Student: The target is the fungal protein SnodProt1: MQFSTIATFFGLAAAASAVTVSYDTGYDDGNRLMTAVTCSDGPNGLITRYGWTTQGQIPTFSNIGGMQGVGWNSPQCGTCWKLEYNGNSINVLAIDSASAGYNIAKAALDRLTNNQAEQLGRIEATASQVGLSDCGIN

The starting design is a 92-residue minibinder: NELRELIEQTMEFRLRLLKKAPDEQYDEIVDYLFSRNSSFSEFVRGILEERGYDSDEVFEKWDEIIELLRERDFEAFEEAIREFFEEYIFNQ

Predicted complex (target, then binder):
Amino acid sequence: MQFSTIATFFGLAAAASAVTVSYDTGYDDGNRLMTAVTCSDGPNGLITRYGWTTQGQIPTFSNIGGMQGVGWNSPQCGTCWKLEYNGNSINVLAIDSASAGYNIAKAALDRLTNNQAEQLGRIEATASQVGLSDCGIN
Amino acid sequence: NELRELIEQTMEFRLRLLKKAPDEQYDEIVDYLFSRNSSFSEFVRGILEERGYDSDEVFEKWDEIIELLRERDFEAFEEAIREFFEEYIFNQ
């Protein structure tokens, strides 16, 4: 089976997944209880693992949000993801579910889009998993 | 059984959180952690549907059980929720 000729000639690895990214202002609220998000408790929950009871206690707040495929006690709870769009990038912590792609704080999408989150509403970005230190977790 | 242990440990942890809650947050925490719309309830719903139950009908009983928490009847809640999981989740 032949991969694309361009990928062969340039020696490029396959690109990271393209995903949709939208915003939800609920993630902008540092006082919002972590009991309100999918990654609340259970062995993989973030209250359980880190004692964070509010979103504002998360080291990388407000670069936080929901990610498609995350359910209660998912192994993907608390994973760190680099999102890239038009030369900008941010690292967000997955704390919640999402119906598609990523659903992040409005402030986070503004950082990714040079303050165009409200105008754009939803973008196509690339996502790749990075280490927890990139989300301020040591 | 890993499922039984997961569910039992989760219930114990959540009750501990709820018992420590300030009075003004109590009902909000019950809704977030225990209502049929909570993320944990979505996990339970997935199991019920995989086993062929009508999850909406089963969750009518769930709602009755959660009312015991709203009344702060923890002993009755613990007995009722254990019976629920034994009947619908652990019986396989």
């Amino acid at each position: 089976m032949q991969f694309s000729t361009i990928a062969t000639f340039f020696g490029l690895a396959a690109a990271a997944s393209a995903v949709t990214v939208s915003y939800d202002t609920g993630y902008d609220d540092g006082n919002r209880l972590m009991t309100a998000v999918t990654c609340s408790d259970g062995p993989n929950g973030l209250i359980t693992r880190y004692g964070w009871t509010t979103q504002g206690q998360i080291p990388t707040f407000s670069n936080i949000g929901g990610m498609q495929g995350v359910g209660w006690n998912s192994p993907q709870c608390g994973t760190c993801w680099k999102l890239e769009y038009n030369g900008n990038s941010i690292n967000v912590l997955a704390i919640d579910s999402a119906s598609a792609g990523y659903n992040i704080a409005k402030a986070a999408l503004d950082r990714l889009t040079n303050n165009q989150a409200e105008q754009l509403g939803r973008i196509e970005a690339t996502a790749s998993q990075v280490g927890l230190s990139d989300c301020g977790i040591n | 059984n890993e499922l039984r242990e997961l569910i039992e440990q989760t219930m114990e942890f959540r009750l501990r959180l709820l018992k420590k809650a300030p009075d003004e947050q109590y009902d909000e925490i019950v809704d977030y952690l225990f209502s049929r719309n909570s993320s944990f309830s979505e996990f339970v719903r997935g199991i019920l549907e995989e086993r062929g139950y009508d999850s909406d009908e089963v969750f009518e009983k769930w709602d009755e059980i959660i009312e015991l928490l709203r009344e702060r009847d923890f002993e009755a809640f613990e007995e009722a929720i254990r019976e629920f999981f034994e009947e619908y989740i652990f019986n396989q």

Where do they meet?

Tutor: Every structure and outcome here is a computed prediction, with no assay behind it. The binder's first helix lies against the target's Asp41, Pro43, Ile47 and Trp72. Its second covers target Leu33, Thr35 and Ala36, and its third meets target Thr38 and Trp72, both in loops.

Student: In the binder's third helix, Ser39 touches target Thr38. What does S39A do?

Tutor: It is predicted to strengthen binding greatly, and this candidate becomes the best design so far. Ala39 keeps Thr38 and also reaches target Trp72. Alanine favors helices and has no hydroxyl to bury, and either property may help.

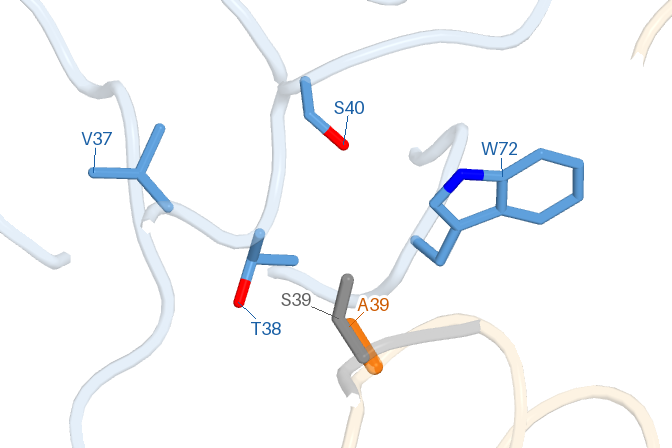
S39A beside target Thr38 and Trp72, with the old side chain gray, the new one orange and target residues blue. Dashes in these pictures mark polar contacts in a single prediction; the discussion ignores those that don't recur across predictions.

Student: Phe13, in the binder's first helix, rests against target Asp41 and Ile47. How does F13K fare?

Tutor: Predicted binding weakens sharply, so Phe13 stays. No reliable bound arrangement emerges. Lysine could in principle pair with Asp41, but that probably cannot make up for losing a broad nonpolar ring against Ile47.

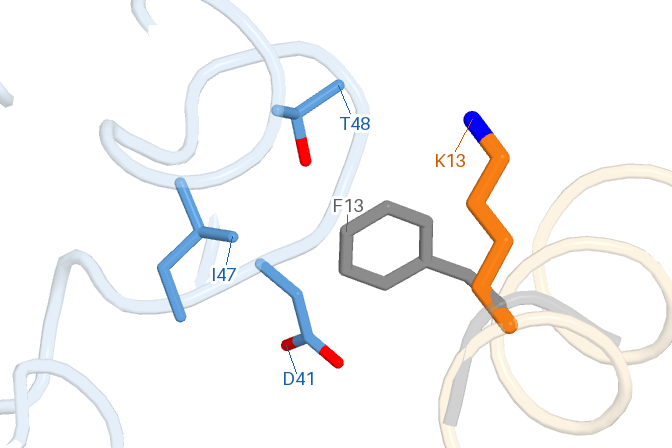
F13K near target Asp41, Ile47 and Thr48.

Student: On the same helix, Leu6 contacts target Pro43 and Trp72. What about L6Y?

Tutor: This replacement is predicted to weaken binding greatly and is dropped. The binder cannot be placed with confidence, though tyrosine may be too bulky or polar for the space beside those two rings.

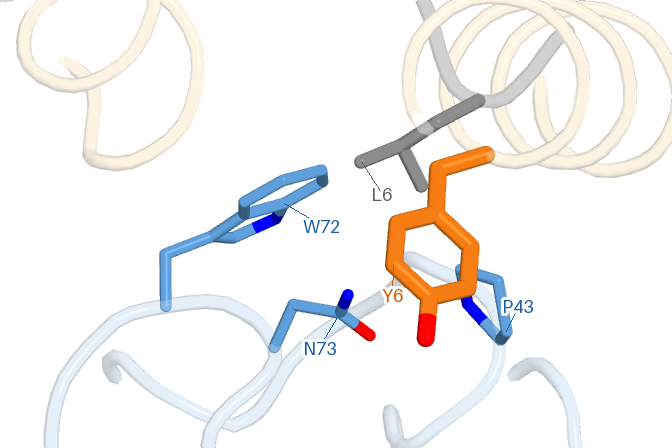
L6Y with target Pro43, Trp72 and Asn73.

Student: And F13L, replacing the binder's ring against target Asp41 and Ile47?

Tutor: Much weaker binding is expected, again without a dependable pose, and Phe13 remains. Leucine is nonpolar too, so the ring's size or flat shape seems to matter.

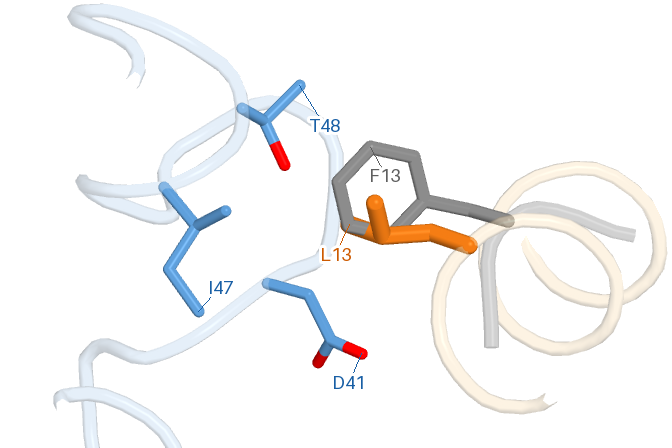
F13L alongside target Asp41, Ile47 and Thr48.

Student: The binder's own Leu33, in its second helix, touches target Thr35. What happens with L33V?

Tutor: It is predicted to weaken binding severely, so leucine is kept. The new contacts are uncertain. Valine is shorter and branches next to the backbone, which could cost both reach and helix stability.

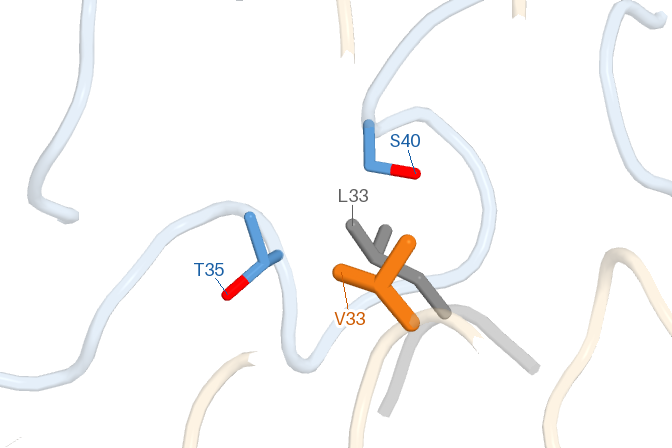
L33V on the binder, near target Thr35 and Ser40.

Student: Phe43, in the binder's third helix, lies against target Trp72. What does F43Y give?

Tutor: A large predicted strengthening of binding, so Tyr43 joins Ala39 in the best design so far. Tyrosine preserves the aromatic contact with Trp72. Its hydroxyl shows no new partner, so the contacts don't explain the gain.

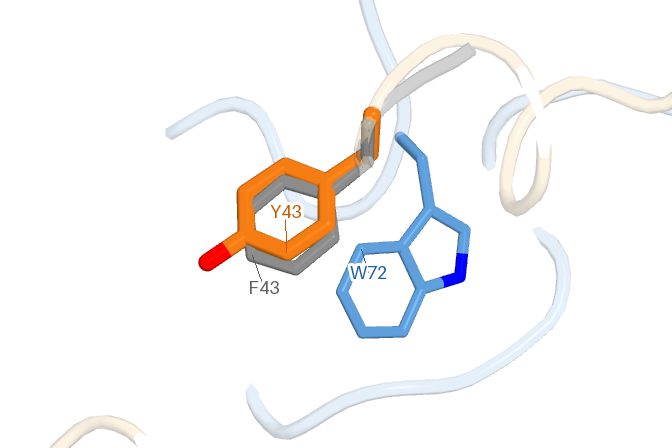
F43Y next to target Trp72.

Student: Arg14, in the binder's first helix, forms a salt bridge with target Asp41. How about R14K?

Tutor: Predicted binding is essentially unchanged, and Arg14 stays. Lysine keeps the bridge, suggesting that either positive charge serves. Elsewhere, binder Phe13 and Leu17 pick up target Thr48 and Ile47 respectively, while binder Ile29 loses target Thr35.

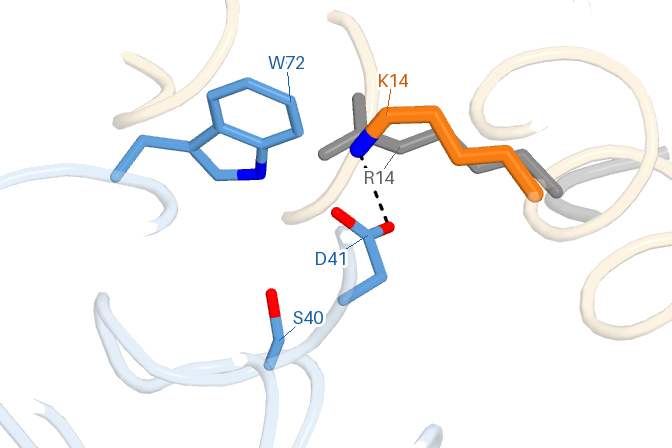
R14K with target Ser40, Asp41 and Trp72.

Student: What if Y43V replaces the binder's tyrosine against target Trp72?

Tutor: In this design it is predicted to weaken binding greatly, and Tyr43 is retained. There is no trustworthy complex to inspect, but a small valine plausibly covers less of the tryptophan.

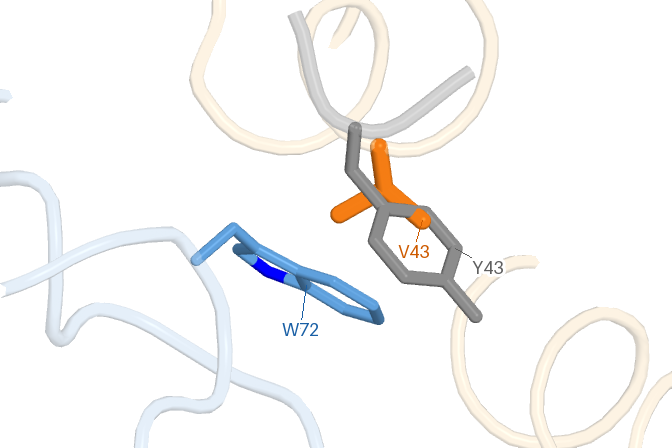
Y43V laid onto the earlier design's pose, beside target Trp72.

Student: Gln25, in the binder's second helix, touches the target's Leu33. What comes of Q25F?

Tutor: Binding is predicted to weaken, so Gln25 stays. Phenylalanine still meets that leucine, a reasonable nonpolar pairing, but binder Ile29 loses target Thr35. The ring may nudge the helix out of position.

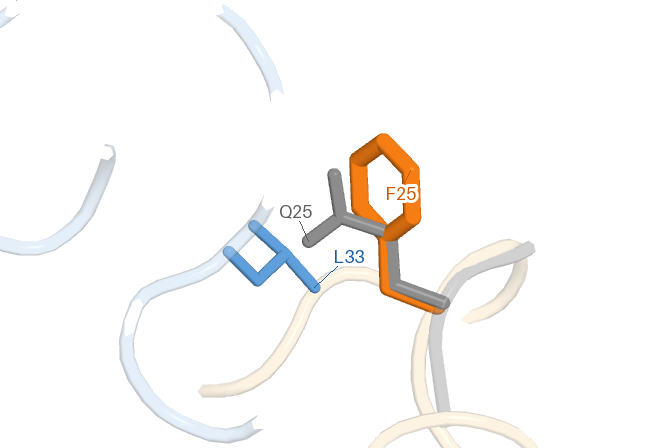
Q25F beside the target's Leu33.

Student: In the best design so far, binder Ala39 touches only target Thr38. What does A39H do?

Tutor: It weakens predicted binding by a wide margin and is set aside. Histidine keeps Thr38, hydrogen-bonds to it and reaches target Val37. Binder Phe13 gains target Thr48, while binder Ile29 loses target Thr35. The added contacts probably cannot repay the cost of fitting a large polar ring here.

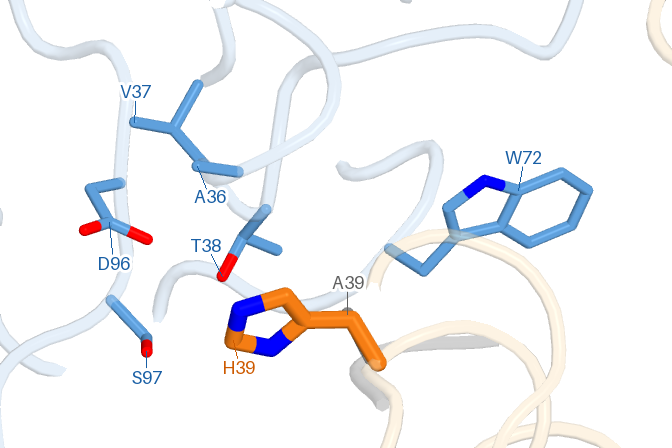
A39H among target residues including Val37, Thr38 and Trp72.

Student: Tyr32, in the binder's second helix, lies over target Thr35 and Ala36. And Y32N?

Tutor: This candidate is predicted to strengthen binding and becomes the best design so far. Asn32 keeps both contacts and adds a hydrogen bond to Thr35, so a short polar group appears to suit this spot. Binder Phe13 also gains target Thr48, and binder Glu28 meets target Leu33.

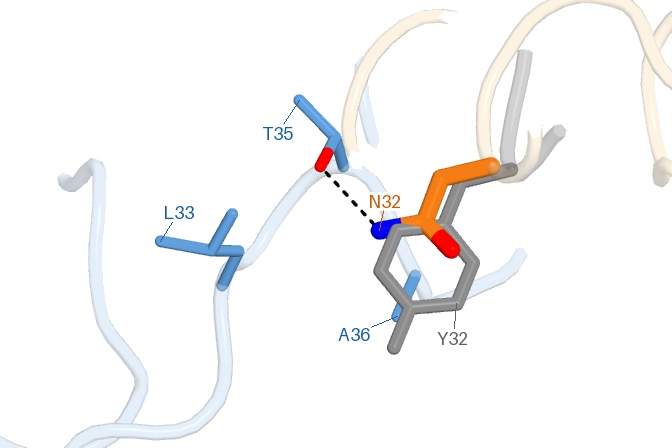
Y32N with target Leu33, Thr35 and Ala36.

Student: Binder Leu33 still touches target Thr35. How does L33M compare?

Tutor: Predicted binding holds about level, so leucine remains. Methionine keeps Thr35 and extends to target Asp41, with no evident benefit. Its flexible nonpolar chain presumably fills the same role.

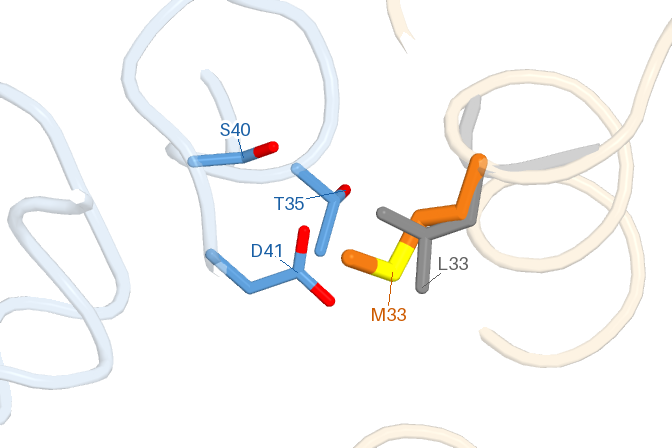
L33M on the binder, near target Thr35, Ser40 and Asp41.

Student: What about L6M, where the binder's leucine meets target Pro43 and Trp72?

Tutor: Little change in binding is expected, and Leu6 stays. Methionine holds both contacts, perhaps because it can bend into a space that tyrosine's rigid ring cannot.

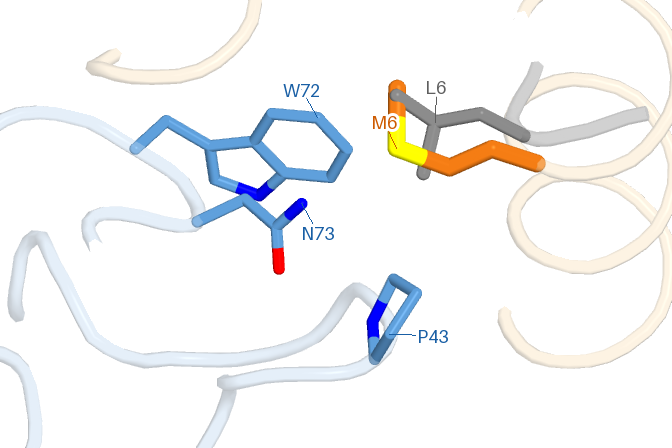
L6M beside target Pro43, Trp72 and Asn73.

Student: Binder Tyr43 still rests on target Trp72. What does Y43V do with Asn32 present?

Tutor: This time predicted binding is about the same, and the replacement is not adopted. Val43 touches Trp72, as does binder Ala39. The two valine candidates differ only at position 32, so Asn32's hydrogen bond may steady the interface enough to tolerate losing the ring.

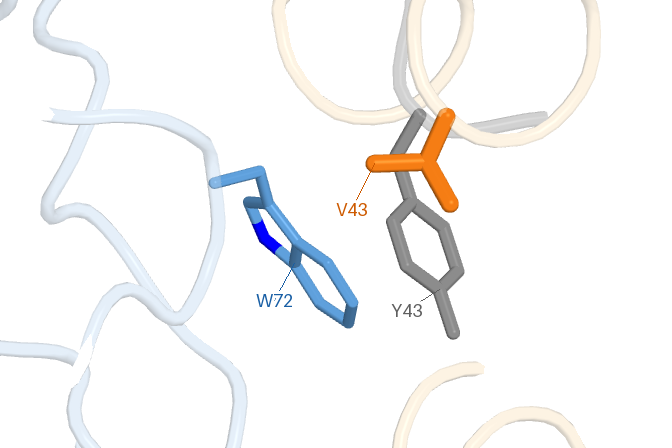
Y43V next to target Trp72.

Student: Binder Asn32 touches target Thr35 and Ala36 and hydrogen-bonds to the threonine. What follows from N32D?

Tutor: It is predicted neither to strengthen nor to weaken binding appreciably, so Asn32 is kept. Aspartate preserves those interactions and adds a hydrogen bond to the Ala36 backbone. The cost of partly burying a charge might offset that bond.

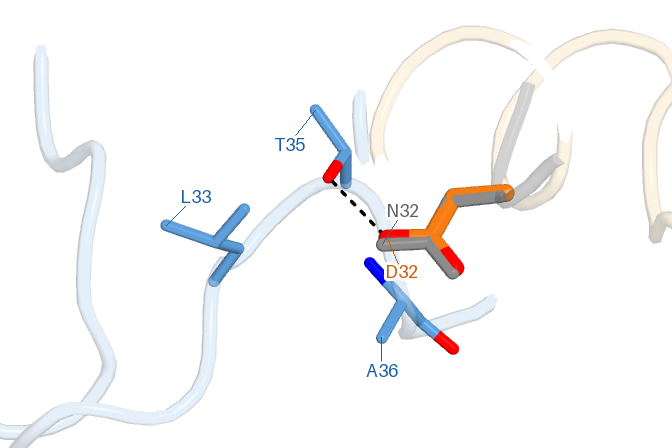
N32D alongside target Leu33, Thr35 and Ala36.

Student: Glu12, in the binder's first helix, has no consistent contact with the target. What about E12K?

Tutor: The charge reversal leaves predicted binding much as it is, and Glu12 stays. Lysine finds no regular partner either, so the position probably lies outside the interface.

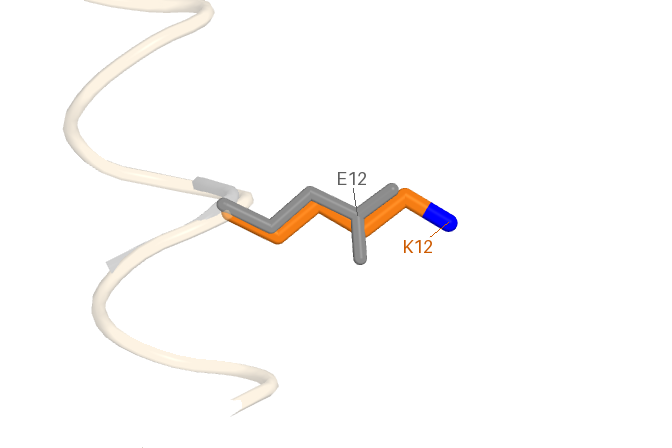
E12K, with no target residue near enough to be drawn.

Student: And L33F, at the binder leucine that touches target Thr35?

Tutor: Modelled binding hardly moves, so leucine is retained. Phenylalanine keeps Thr35, while binder Ala39 gains target Trp72 and binder Phe13 loses target Thr48. Nonpolar side chains longer than valine seem acceptable, although the valine candidate lacks Asn32, which clouds that comparison.

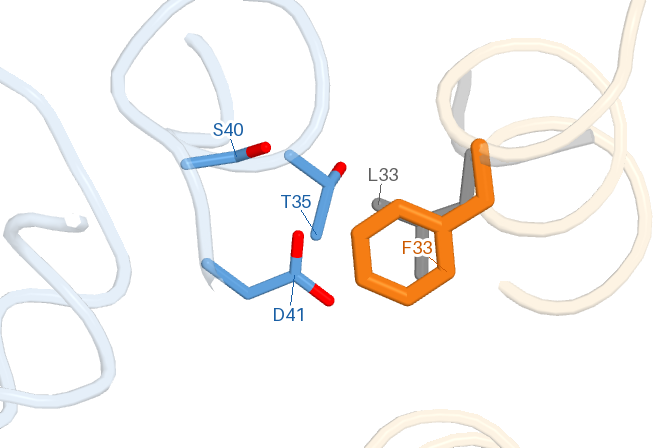
L33F on the binder, with target Thr35, Ser40 and Asp41.

Student: Which candidate is best overall?

Tutor: The one carrying S39A, F43Y and Y32N. It has a confidently modelled interface and is predicted to bind far more strongly than the starting design. Its sequence is: NELRELIEQTMEFRLRLLKKAPDEQYDEIVDNLFSRNSAFSEYVRGILEERGYDSDEVFEKWDEIIELLRERDFEAFEEAIREFFEEYIFNQ

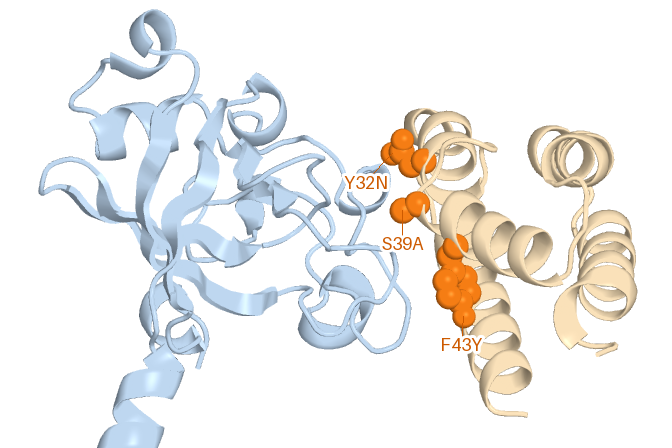
The whole final complex, with the target pale blue, the binder pale orange and the side chains changed by S39A, F43Y and Y32N as orange spheres.

Student: So what does this target want from a binder?

Tutor: The predictions favor surrounding target Trp72 with binder Leu6, Thr10, Phe40 and Tyr43. Position 6 takes leucine or methionine. At 43, tyrosine outranks phenylalanine, and valine is tolerated only in the candidate with Asn32. Around target Asp41 and Ile47, they favor phenylalanine at binder position 13, with arginine or lysine at 14 supplying the salt bridge. Target Thr35 is best served by a short hydrogen-bonding side chain at binder position 32 and leucine, methionine or phenylalanine at 33, and target Thr38 by a small alanine at 39.

On the binder, the predictions argue against tyrosine at 6, lysine or leucine at 13, phenylalanine at 25, valine at 33 and histidine at 39. They suggest that a side chain's fit matters more than simply adding contacts.